# Designing a nanobody against XapR: a review of the interface

The target is XapR, a DNA-binding transcriptional activator from Escherichia coli; the chain used here may be only one domain of it. The binder, a nanobody, covers a mixed surface. Target loops supply the acidic residues Glu32, Asp48 and Glu49, along with Phe38 and Ile95. Helices contribute His34, Ser37 and Ala45, and strands add Tyr50 and Ile97. A binder here meets negative charge, aromatic rings and greasy patches close together.

Structures and outcomes alike were computed, and no affinity was measured. Residues are numbered sequentially along each chain.

Target sequence: MPGSGEWRQNHRTGFTSLRLHESAFLVAMPEEHHLSSFSTVPLEALRDEYFVTMPPVYTDWDFLQRVCQQVGFSPVVIREVNEPQTVLAMVSMGIGITLIADSYAQMNWPGVIFRPLKQRIPADLYCL

Starting design: QVQLQESGGGLVQSGGSLRLSCAASRNISDFTGMGWYRQAPGNQRELVASIRRSGFIYYVDSVKGRFTISRDIAENTVYLQMNSLNPEDTAVYYCKGSLYERGRYRYYWGKGTQVTVSS

Predicted starting complex, target first:
Amino acid sequence: MPGSGEWRQNHRTGFTSLRLHESAFLVAMPEEHHLSSFSTVPLEALRDEYFVTMPPVYTDWDFLQRVCQQVGFSPVVIREVNEPQTVLAMVSMGIGITLIADSYAQMNWPGVIFRPLKQRIPADLYCL
Amino acid sequence: QVQLQESGGGLVQSGGSLRLSCAASRNISDFTGMGWYRQAPGNQRELVASIRRSGFIYYVDSVKGRFTISRDIAENTVYLQMNSLNPEDTAVYYCKGSLYERGRYRYYWGKGTQVTVSS
């Protein structure tokens, strides 16, 4: 099941899960990053990049690593931090890039540019 | 501390060709990516072509099939071969390099070279 690193909901017998938001992972990068000039970033273009990640409660990084491996690379993770706002702060400082749910692009993050990937990678949120 | 120097611009007739060079003051294999951008008067600077350290190449649609980005690591130089030029290609062309050093991305721009295509 595709999921978001922000929220994960267990399915229960007798309940219907409601999809709150159709979402996809975006690449978040420093404002002047060369990939910010792409309208859509091919996933394989990230192979030379340096990643900041979050714990699995926020982002299923194991899933994202497997998706990257299917296009021929393993992401270089240089730092794991505890919260999404810390990841985006590190991105704004130029420390790395990340893959993050598109809901974060709706907030004001000075110094961070979000771009869609050519390959849509679901980051769905669920509500019980 | 990192310098990028463009050359090869000039005046050319429509349909002509030019080759731009971007010489770097350090080993271009150290850059995570390099690229060419252009800015026409009154417009924002826009990407033309980029080449990543891995060799992945990207072109904007308006130049596909006409322009070719390449690099020569031994000469520390990135090139842009521009064929079938038209007046809409008239702009200042800039080289950009991206490095990852001391735990962060850093970006460097050349000073630009003028390309003018007469009809």
């Amino acid at each position: 099941m595709p999921g978001s690193g922000e929220w994960r909901q267990n399915h229960r017998t007798g309940f219907t899960s409601l999809r709150l938001h159709e979402s996809a992972f975006l690449v978040a990068m420093p404002e002047e990053h060369h990939l910010s000039s792409f309208s859509t970033v091919p996933l394989e273009a990230l192979r030379d990049e340096y990643f900041v990640t979050m714990p699995p409660v926020y982002t299923d990084w194991d899933f994202l690593q497997r998706v990257c491996q299917q296009v021929g690379f393993s992401p270089v993770v240089i730092r794991e931090v505890n919260e999404p706002q810390t990841v985006l702060a590190m991105v704004s400082m130029g420390i790395g890039i990340t893959l993050i749910a598109d809901s974060y692009a709706q907030m004001n993050w000075p110094g961070v540019i979000f771009r869609p990937l050519k390959q849509r990678i679901p980051a769905d949120l669920y509500c019980l | 501390q990192v310098q990028l120097q463009e050359s090869g611009g000039g005046l050319v007739q429509s349909g002509g060709s030019l080759r731009l060079s971007c010489a770097a003051s350090r080993n271009i294999s150290d850059f995570t990516g390099m690229g060419w951008y252009r800015q026409a008067p009154g417009n924002q600077r826009e990407l033309v072509a980029s080449i990543r350290r891995s060799g992945f190449i990207y072109y904007v649609d308006s130049v596909k099939g006409r322009f070719t980005i390449s690099r020569d690591i031994a000469e520390n130089t990135v090139y842009l071969q521009m064929n079938s030029l038209n007046p809409e290609d008239t702009a200042v062309y800039y080289c950009k390099g991206s490095l990852y050093e001391r735990g962060r991305y850093r970006y460097y721009w050349g000073k630009g070279t003028q390309v003018t295509v007469s009809s």

In the starting design, CDR2 and CDR3 made most of the modelled contacts, helped by framework residues Tyr37 and Leu47. Each round below tested a substitution on the best design so far, which at first was the starting design.

## Phe56Tyr

Phe56, in CDR2, lay against the target's Pro42, Glu44 and Ala45. This substitution kept the aromatic ring and added a hydroxyl. As long as Phe56Tyr was included, the binder was predicted to track the best design so far closely, and the starting design was kept. Tyr56 touched the same three residues, while Tyr107 elsewhere in the binder lost its hydrogen bond to the backbone of the target's His33. The shared ring probably accounts for the similar result.

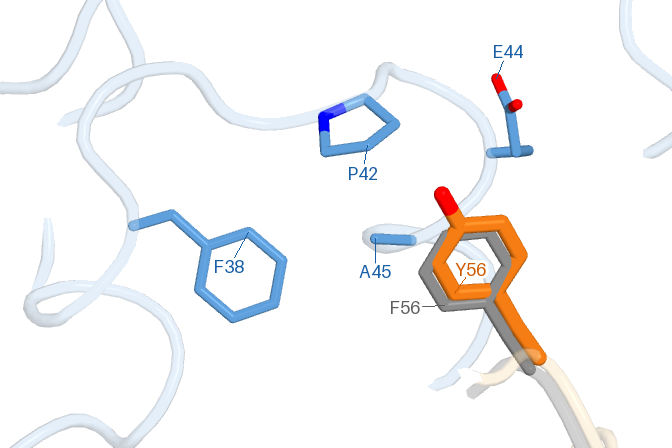
Phe56Tyr beside the target's Pro42, Glu44 and Ala45, with the old side chain in gray, the new one in orange and target residues in blue. These views use one predicted model apiece and draw its polar contacts as dashes; the description keeps to bonds found in a majority of the models.

## Ser54Phe

Ser54, also in CDR2, touched the target's Arg47 and hydrogen-bonded to Asp48 through both its backbone and its side chain. Phenylalanine replaced this small polar residue with a large aromatic one. For the Ser54Phe variant, predicted binding persisted essentially unchanged, so the starting design stayed in place. Phe54 lay against Arg47 and Asp48 but made neither hydrogen bond. The added contact area may have offset the lost polar contacts.

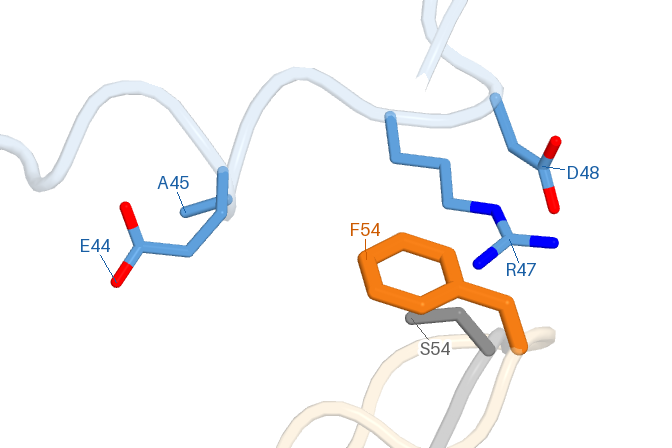
Ser54Phe near the target's Arg47 and Asp48.

## Thr32His

Thr32, in CDR1, sat at the edge of the interface, with only slight contact to the target's Asp48 and Tyr50. Histidine was bulkier and carried a polar ring. Relative to the best design so far, predicted binding deteriorated, and threonine was retained. His32 did rest on Tyr50, but the binder's Arg53 lost its hydrogen bond to that same residue, and Tyr37 lost its contacts with the target's Ser37. The larger side chain may have disturbed its neighbors.

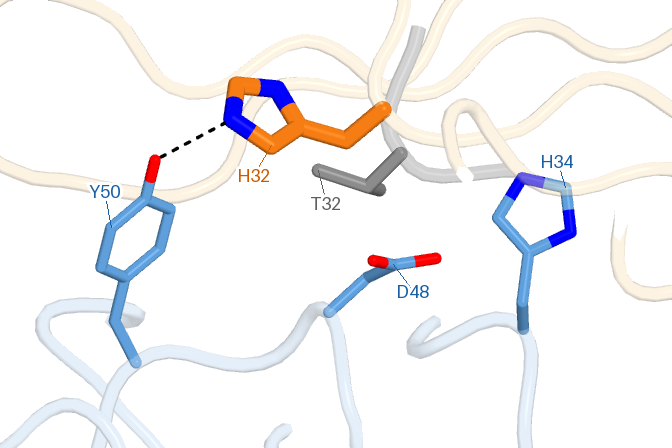
Thr32His facing the target's His34, Asp48 and Tyr50.

## Tyr100Arg

Tyr100, in CDR3, lay against the target's Tyr50 and Ile95, and its side chain hydrogen-bonded to the backbone of Ile95. Arginine exchanged the aromatic ring for a long, charged chain. With Tyr100Arg included, the binder was predicted to underperform the best design so far, and the substitution was not carried forward. Arg100 kept the backbone hydrogen bond and touched Tyr50 and Ile78, but contact with the Ile95 side was reduced. A charged group probably suits this largely nonpolar spot less well than a ring.

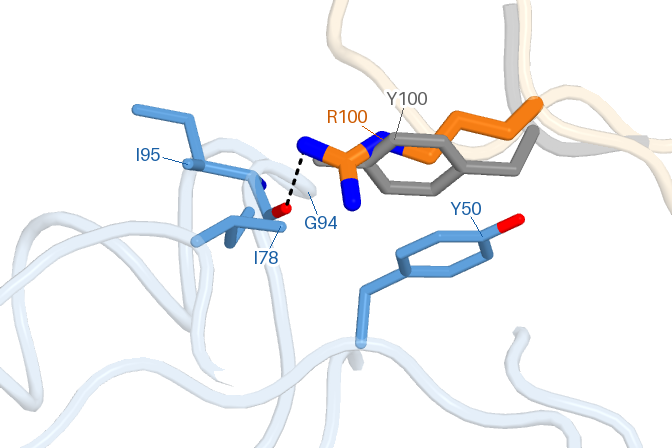
Tyr100Arg against the target's Tyr50, Ile78 and Ile95.

## Arg53Ser

Arg53, in CDR2, lay along the target's Asp48 and hydrogen-bonded to Tyr50. Serine was much shorter and had no charge. For the Arg53Ser variant, binding to the target was predicted to deteriorate, so Arg53 remained. Ser53 had only marginal contact with Asp48 and no longer reached Tyr50. The likely reason is the loss of a long, positively charged side chain beside an acidic residue.

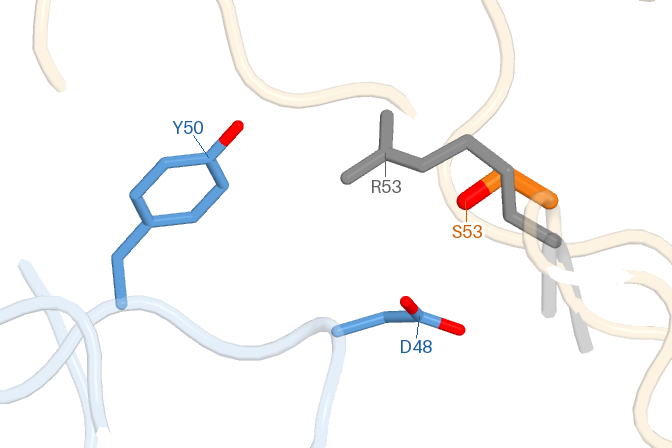
Arg53Ser beside the target's Asp48 and Tyr50.

## Tyr100Val

This round returned to Tyr100, which touched the target's Tyr50 and Ile95 and hydrogen-bonded to the Ile95 backbone. Valine was nonpolar but small, with neither ring nor hydroxyl. Relative to the best design so far, predicted binding deteriorated sharply, and tyrosine was kept. The model did not place Val100 reliably, so its contacts cannot be read. The loss of both bulk and aromaticity is a plausible cause.

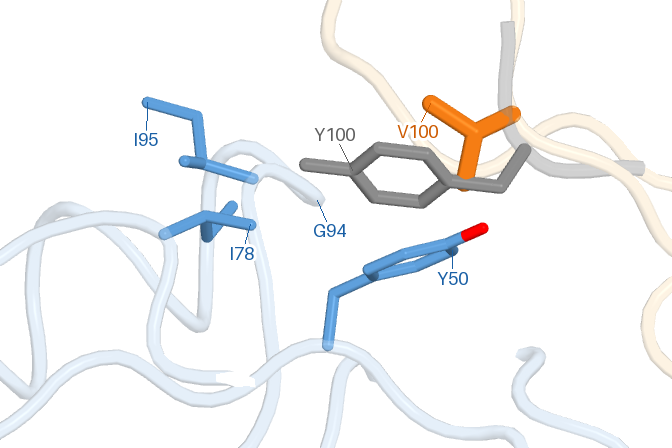
Tyr100Val near the target's Tyr50, Ile78 and Ile95.

## Tyr107Arg

Tyr107, near the end of CDR3, lay against the target's Glu32 and His33 and hydrogen-bonded to the His33 backbone. Arginine brought a positive charge toward Glu32. As long as Tyr107Arg was included, the binder was predicted to underperform the best design so far, and the starting design still stood. Arg107 did form a salt bridge with Glu32 but gave up its contacts with His33. The new charge pair apparently did not repay the loss of the tyrosine's broader contacts.

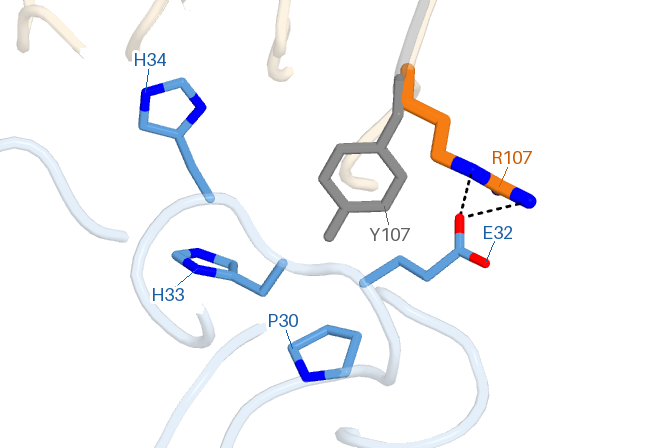
Tyr107Arg beside the target's Glu32 and His33.

## Thr32Ser

Thr32 again had only light contact with the target's Asp48 and Tyr50. Serine kept the hydroxyl and removed a methyl group. For the Thr32Ser variant, predicted binding deteriorated, and threonine was retained. Ser32 held no steady contact with the target; Arg53 also lost its hydrogen bond to Tyr50, and Tyr100 its contact with Ile95. The missing methyl may have mattered, though so small a change explains the wider shifts poorly.

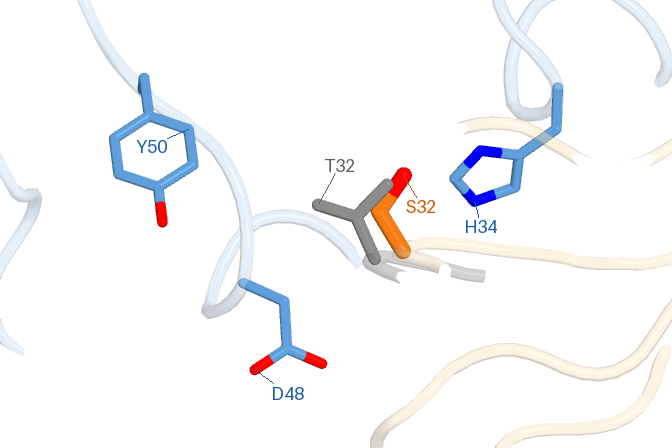
Thr32Ser facing the target's His34, Asp48 and Tyr50.

## Arg104Lys

Arg104, in CDR3, brushed the target's Met93, Gly94 and Ile95. Lysine preserved the positive charge on a differently shaped side chain. Relative to the best design so far, predicted binding persisted nearly unchanged, so the substitution was not adopted. Lys104 rested on Gly94. Conserved charge at a lightly engaged position probably explains the small effect.

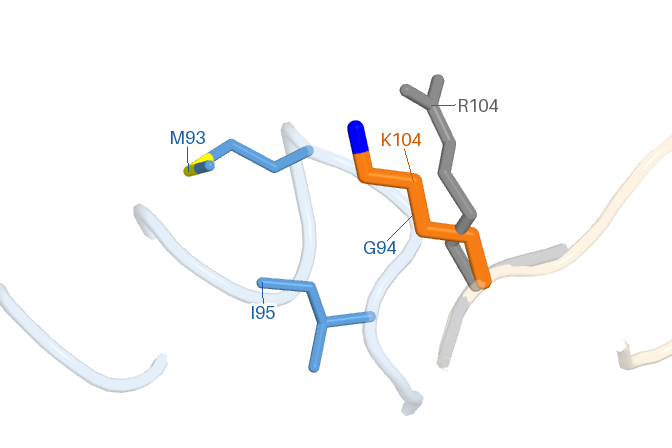
Arg104Lys near the target's Met93, Gly94 and Ile95.

## Thr32Gln

At Thr32, with its slight contacts to the target's Asp48 and Tyr50, glutamine introduced a longer, polar side chain. With Thr32Gln included, the binder was predicted to underperform the best design so far, and threonine stayed. Gln32 made only faint contact with His34, Asp48 and Tyr50. Elsewhere, Ser98 gained a hydrogen bond to His34, while Arg53 lost its bond to Tyr50. The extra length and polarity seem to have bought little at this position.

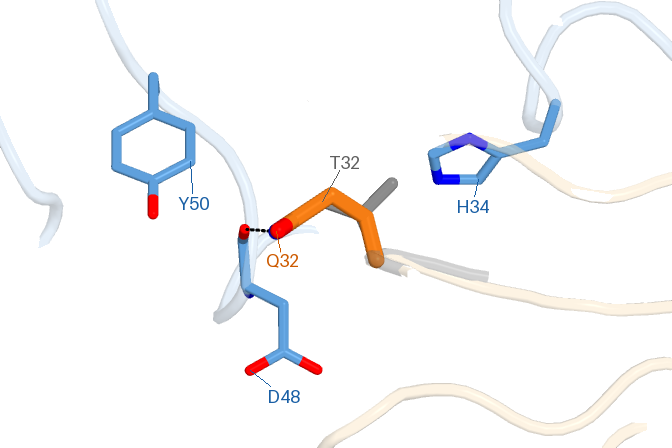
Thr32Gln facing the target's His34, Asp48 and Tyr50.

## Arg52Ser

Arg52, in CDR2, lay against the target's His34 and Leu35 and formed a salt bridge with Glu49. Serine removed the charge and most of the bulk. For the Arg52Ser variant, binding to the target was predicted to improve by a large margin, and it became the best design so far. Ser52 hydrogen-bonded to Asp48, and Thr32 now rested on Tyr50, although Tyr107 lost its hydrogen bond to the His33 backbone. A small polar residue may fit better here, but the contacts alone do not explain so large a gain.

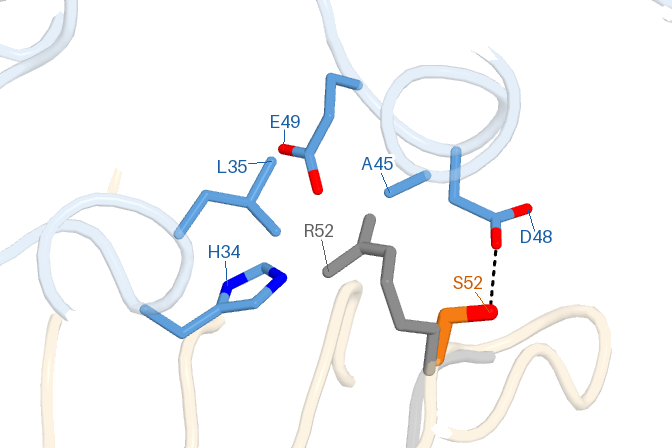
Arg52Ser near the target's His34, Leu35, Asp48 and Glu49.

## Ser50Gly

With Ser52 now in place, this round turned to Ser50, at the start of CDR2, which only grazed the target's Phe38. Glycine removed its side chain altogether. Relative to the best design so far, predicted binding deteriorated sharply, and Ser50 was kept. Gly50 had no steady contact with the target, and Tyr37 lost its hydrogen bond to the target's Ser37. The few contacts lost do not account for the size of the drop; glycine's added backbone flexibility is one possible cause.

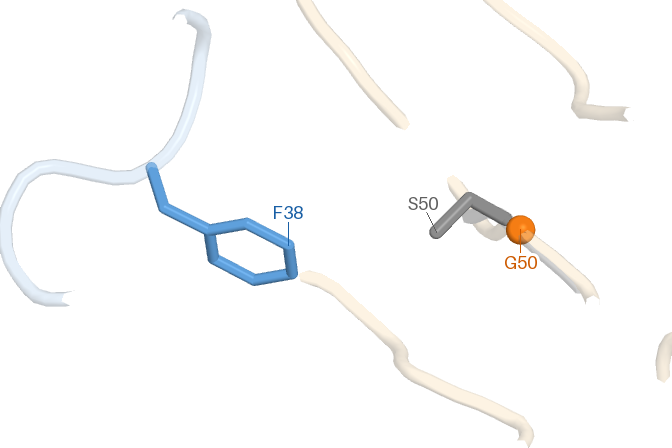
Ser50Gly near the target's Phe38.

## Tyr100Phe

Tyr100 still lay against the target's Tyr50 and Ile95 and hydrogen-bonded to the Ile95 backbone. Phenylalanine kept the ring and removed only the hydroxyl. As long as Tyr100Phe was included, the binder was predicted to track the best design so far closely, so Arg52Ser alone was still the version carried forward. Phe100 touched Tyr50 and Ile78, without the hydrogen bond. This suggests that the ring matters more than the hydroxyl.

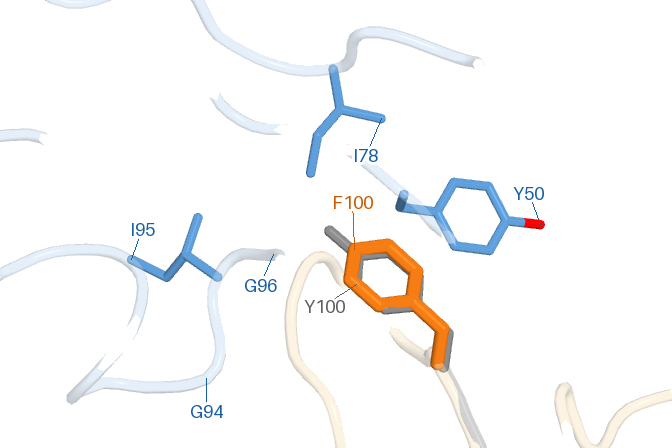
Tyr100Phe against the target's Tyr50, Ile78 and Ile95.

## Thr32His, with Ser52 in place

Thr32 now rested on the target's Tyr50, and histidine was tried there once more. For this Thr32His variant, predicted binding deteriorated sharply, and threonine was kept. His32 touched His34, Asp48 and Tyr50, and its backbone hydrogen-bonded to His34. Yet Ser52 lost its hydrogen bond to Asp48, and Arg53 lost its bond to Tyr50. More contact at position 32 may have come at the expense of the neighboring polar contacts.

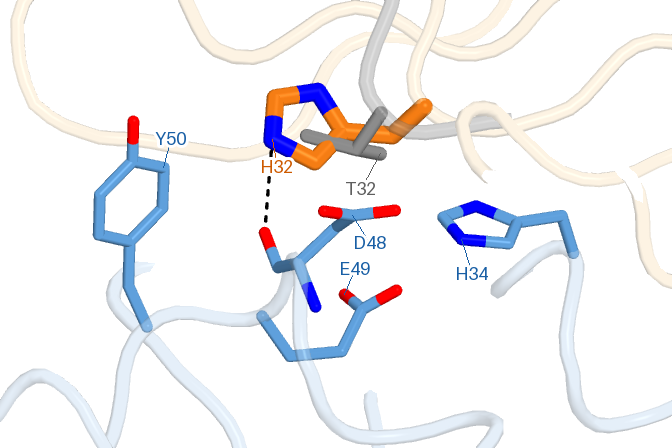
Thr32His on the Arg52Ser design, near the target's His34, Asp48 and Tyr50.

## Thr32Val

From the same Thr32, resting on the target's Tyr50, valine swapped the hydroxyl for a methyl at nearly constant size. Relative to the best design so far, predicted binding improved, and Arg52Ser/Thr32Val was carried forward. Val32 lay against His34 and Asp48 instead of Tyr50. A compact, nonpolar side chain probably suits this position better than a polar one.

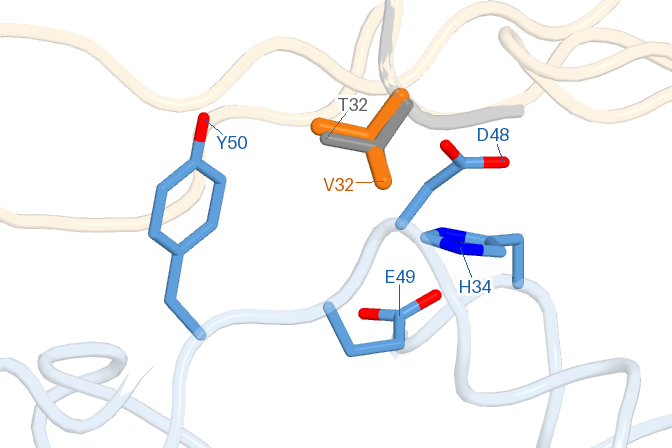
Thr32Val near the target's His34, Asp48 and Tyr50.

## Tyr100Ile

Tyr100 kept its contacts with the target's Tyr50 and Ile95 and its hydrogen bond to the Ile95 backbone. Isoleucine offered nonpolar bulk without a ring. With Tyr100Ile included, the binder was predicted to underperform the best design so far, and tyrosine was retained. Ile100 touched only Tyr50, and Tyr105 lost its contact with Ile97. Greasiness alone apparently did not replace the aromatic ring.

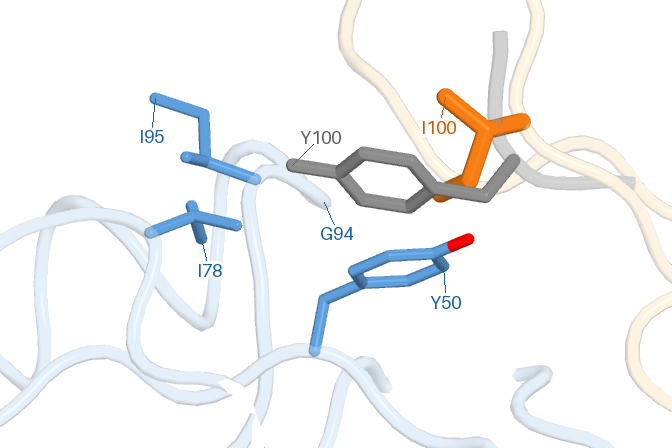
Tyr100Ile against the target's Tyr50, Ile78 and Ile95.

## Tyr105Arg

Tyr105, in CDR3, was the most connected binder residue. It lay against the target's His33, Gly96 and Ile97, and hydrogen-bonded to Glu49, to the Tyr50 backbone and, backbone to backbone, to Gly94. Arginine traded its ring for a flexible positive charge. For the Tyr105Arg variant, binding to the target was predicted to deteriorate sharply, and Tyr105 stayed. Arg105 formed a salt bridge with Glu49 and a hydrogen bond to His33, but lost contact with Gly96 and Ile97 and the bond to the Tyr50 backbone. The charge pair probably could not make up for the lost aromatic contacts.

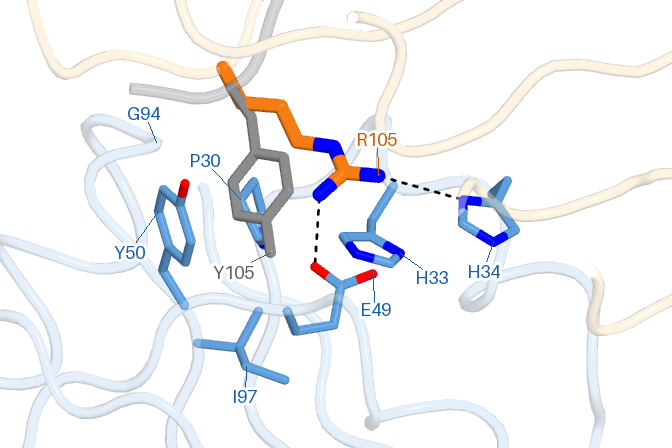
Tyr105Arg near the target's His33, Glu49, Tyr50, Gly94 and Ile97.

## The final design

The overall best was Arg52Ser/Thr32Val, predicted to bind far better than the starting design.

Final design: QVQLQESGGGLVQSGGSLRLSCAASRNISDFVGMGWYRQAPGNQRELVASISRSGFIYYVDSVKGRFTISRDIAENTVYLQMNSLNPEDTAVYYCKGSLYERGRYRYYWGKGTQVTVSS

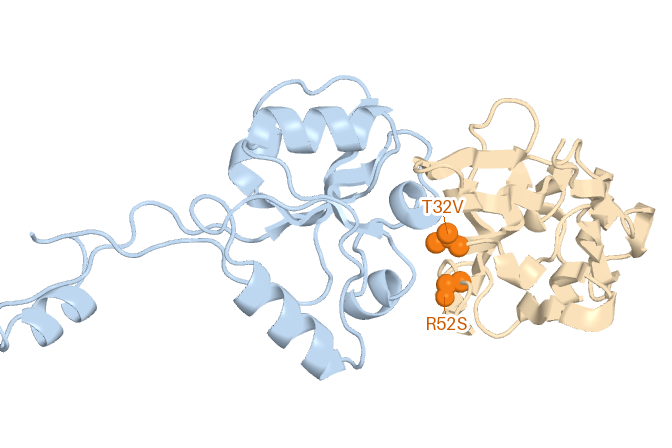
The whole final complex, with the target in pale blue, the binder in pale orange and the side chains that differ from the start, Ser52 and Val32, as orange spheres.

## What this target wants from a binder

The predictions favor aromatic side chains in CDR3. Position 100 wants a ring against the target's Tyr50: phenylalanine held level with tyrosine, while arginine, isoleucine and valine all fell behind. Tyr105 and Tyr107 are also best left as tyrosine on present evidence, though arginine was the only alternative tried at either.

In CDR2, the predictions favor a long, positive side chain at position 53, beside Asp48 and Tyr50, and a small polar one at position 52. Position 54 tolerated either serine or phenylalanine, and position 56 either aromatic residue tested. Ser50 is worth keeping, even though its contacts do not show why. In CDR1, position 32 favors compact, nonpolar valine over threonine, serine, glutamine or histidine, although valine was tested only with Ser52 present.

What to avoid is chasing the target's acidic residues with arginine at any cost. New salt bridges to Glu32 and Glu49 accompanied weaker predicted binding when they replaced tyrosines, and giving up the one from Arg52 accompanied the largest predicted gain. Charge appears useful at position 53, but not as a substitute for the aromatic contacts in CDR3. Leu47, Tyr58 and Lys96 also touch the target, but they were never varied, so their importance remains open.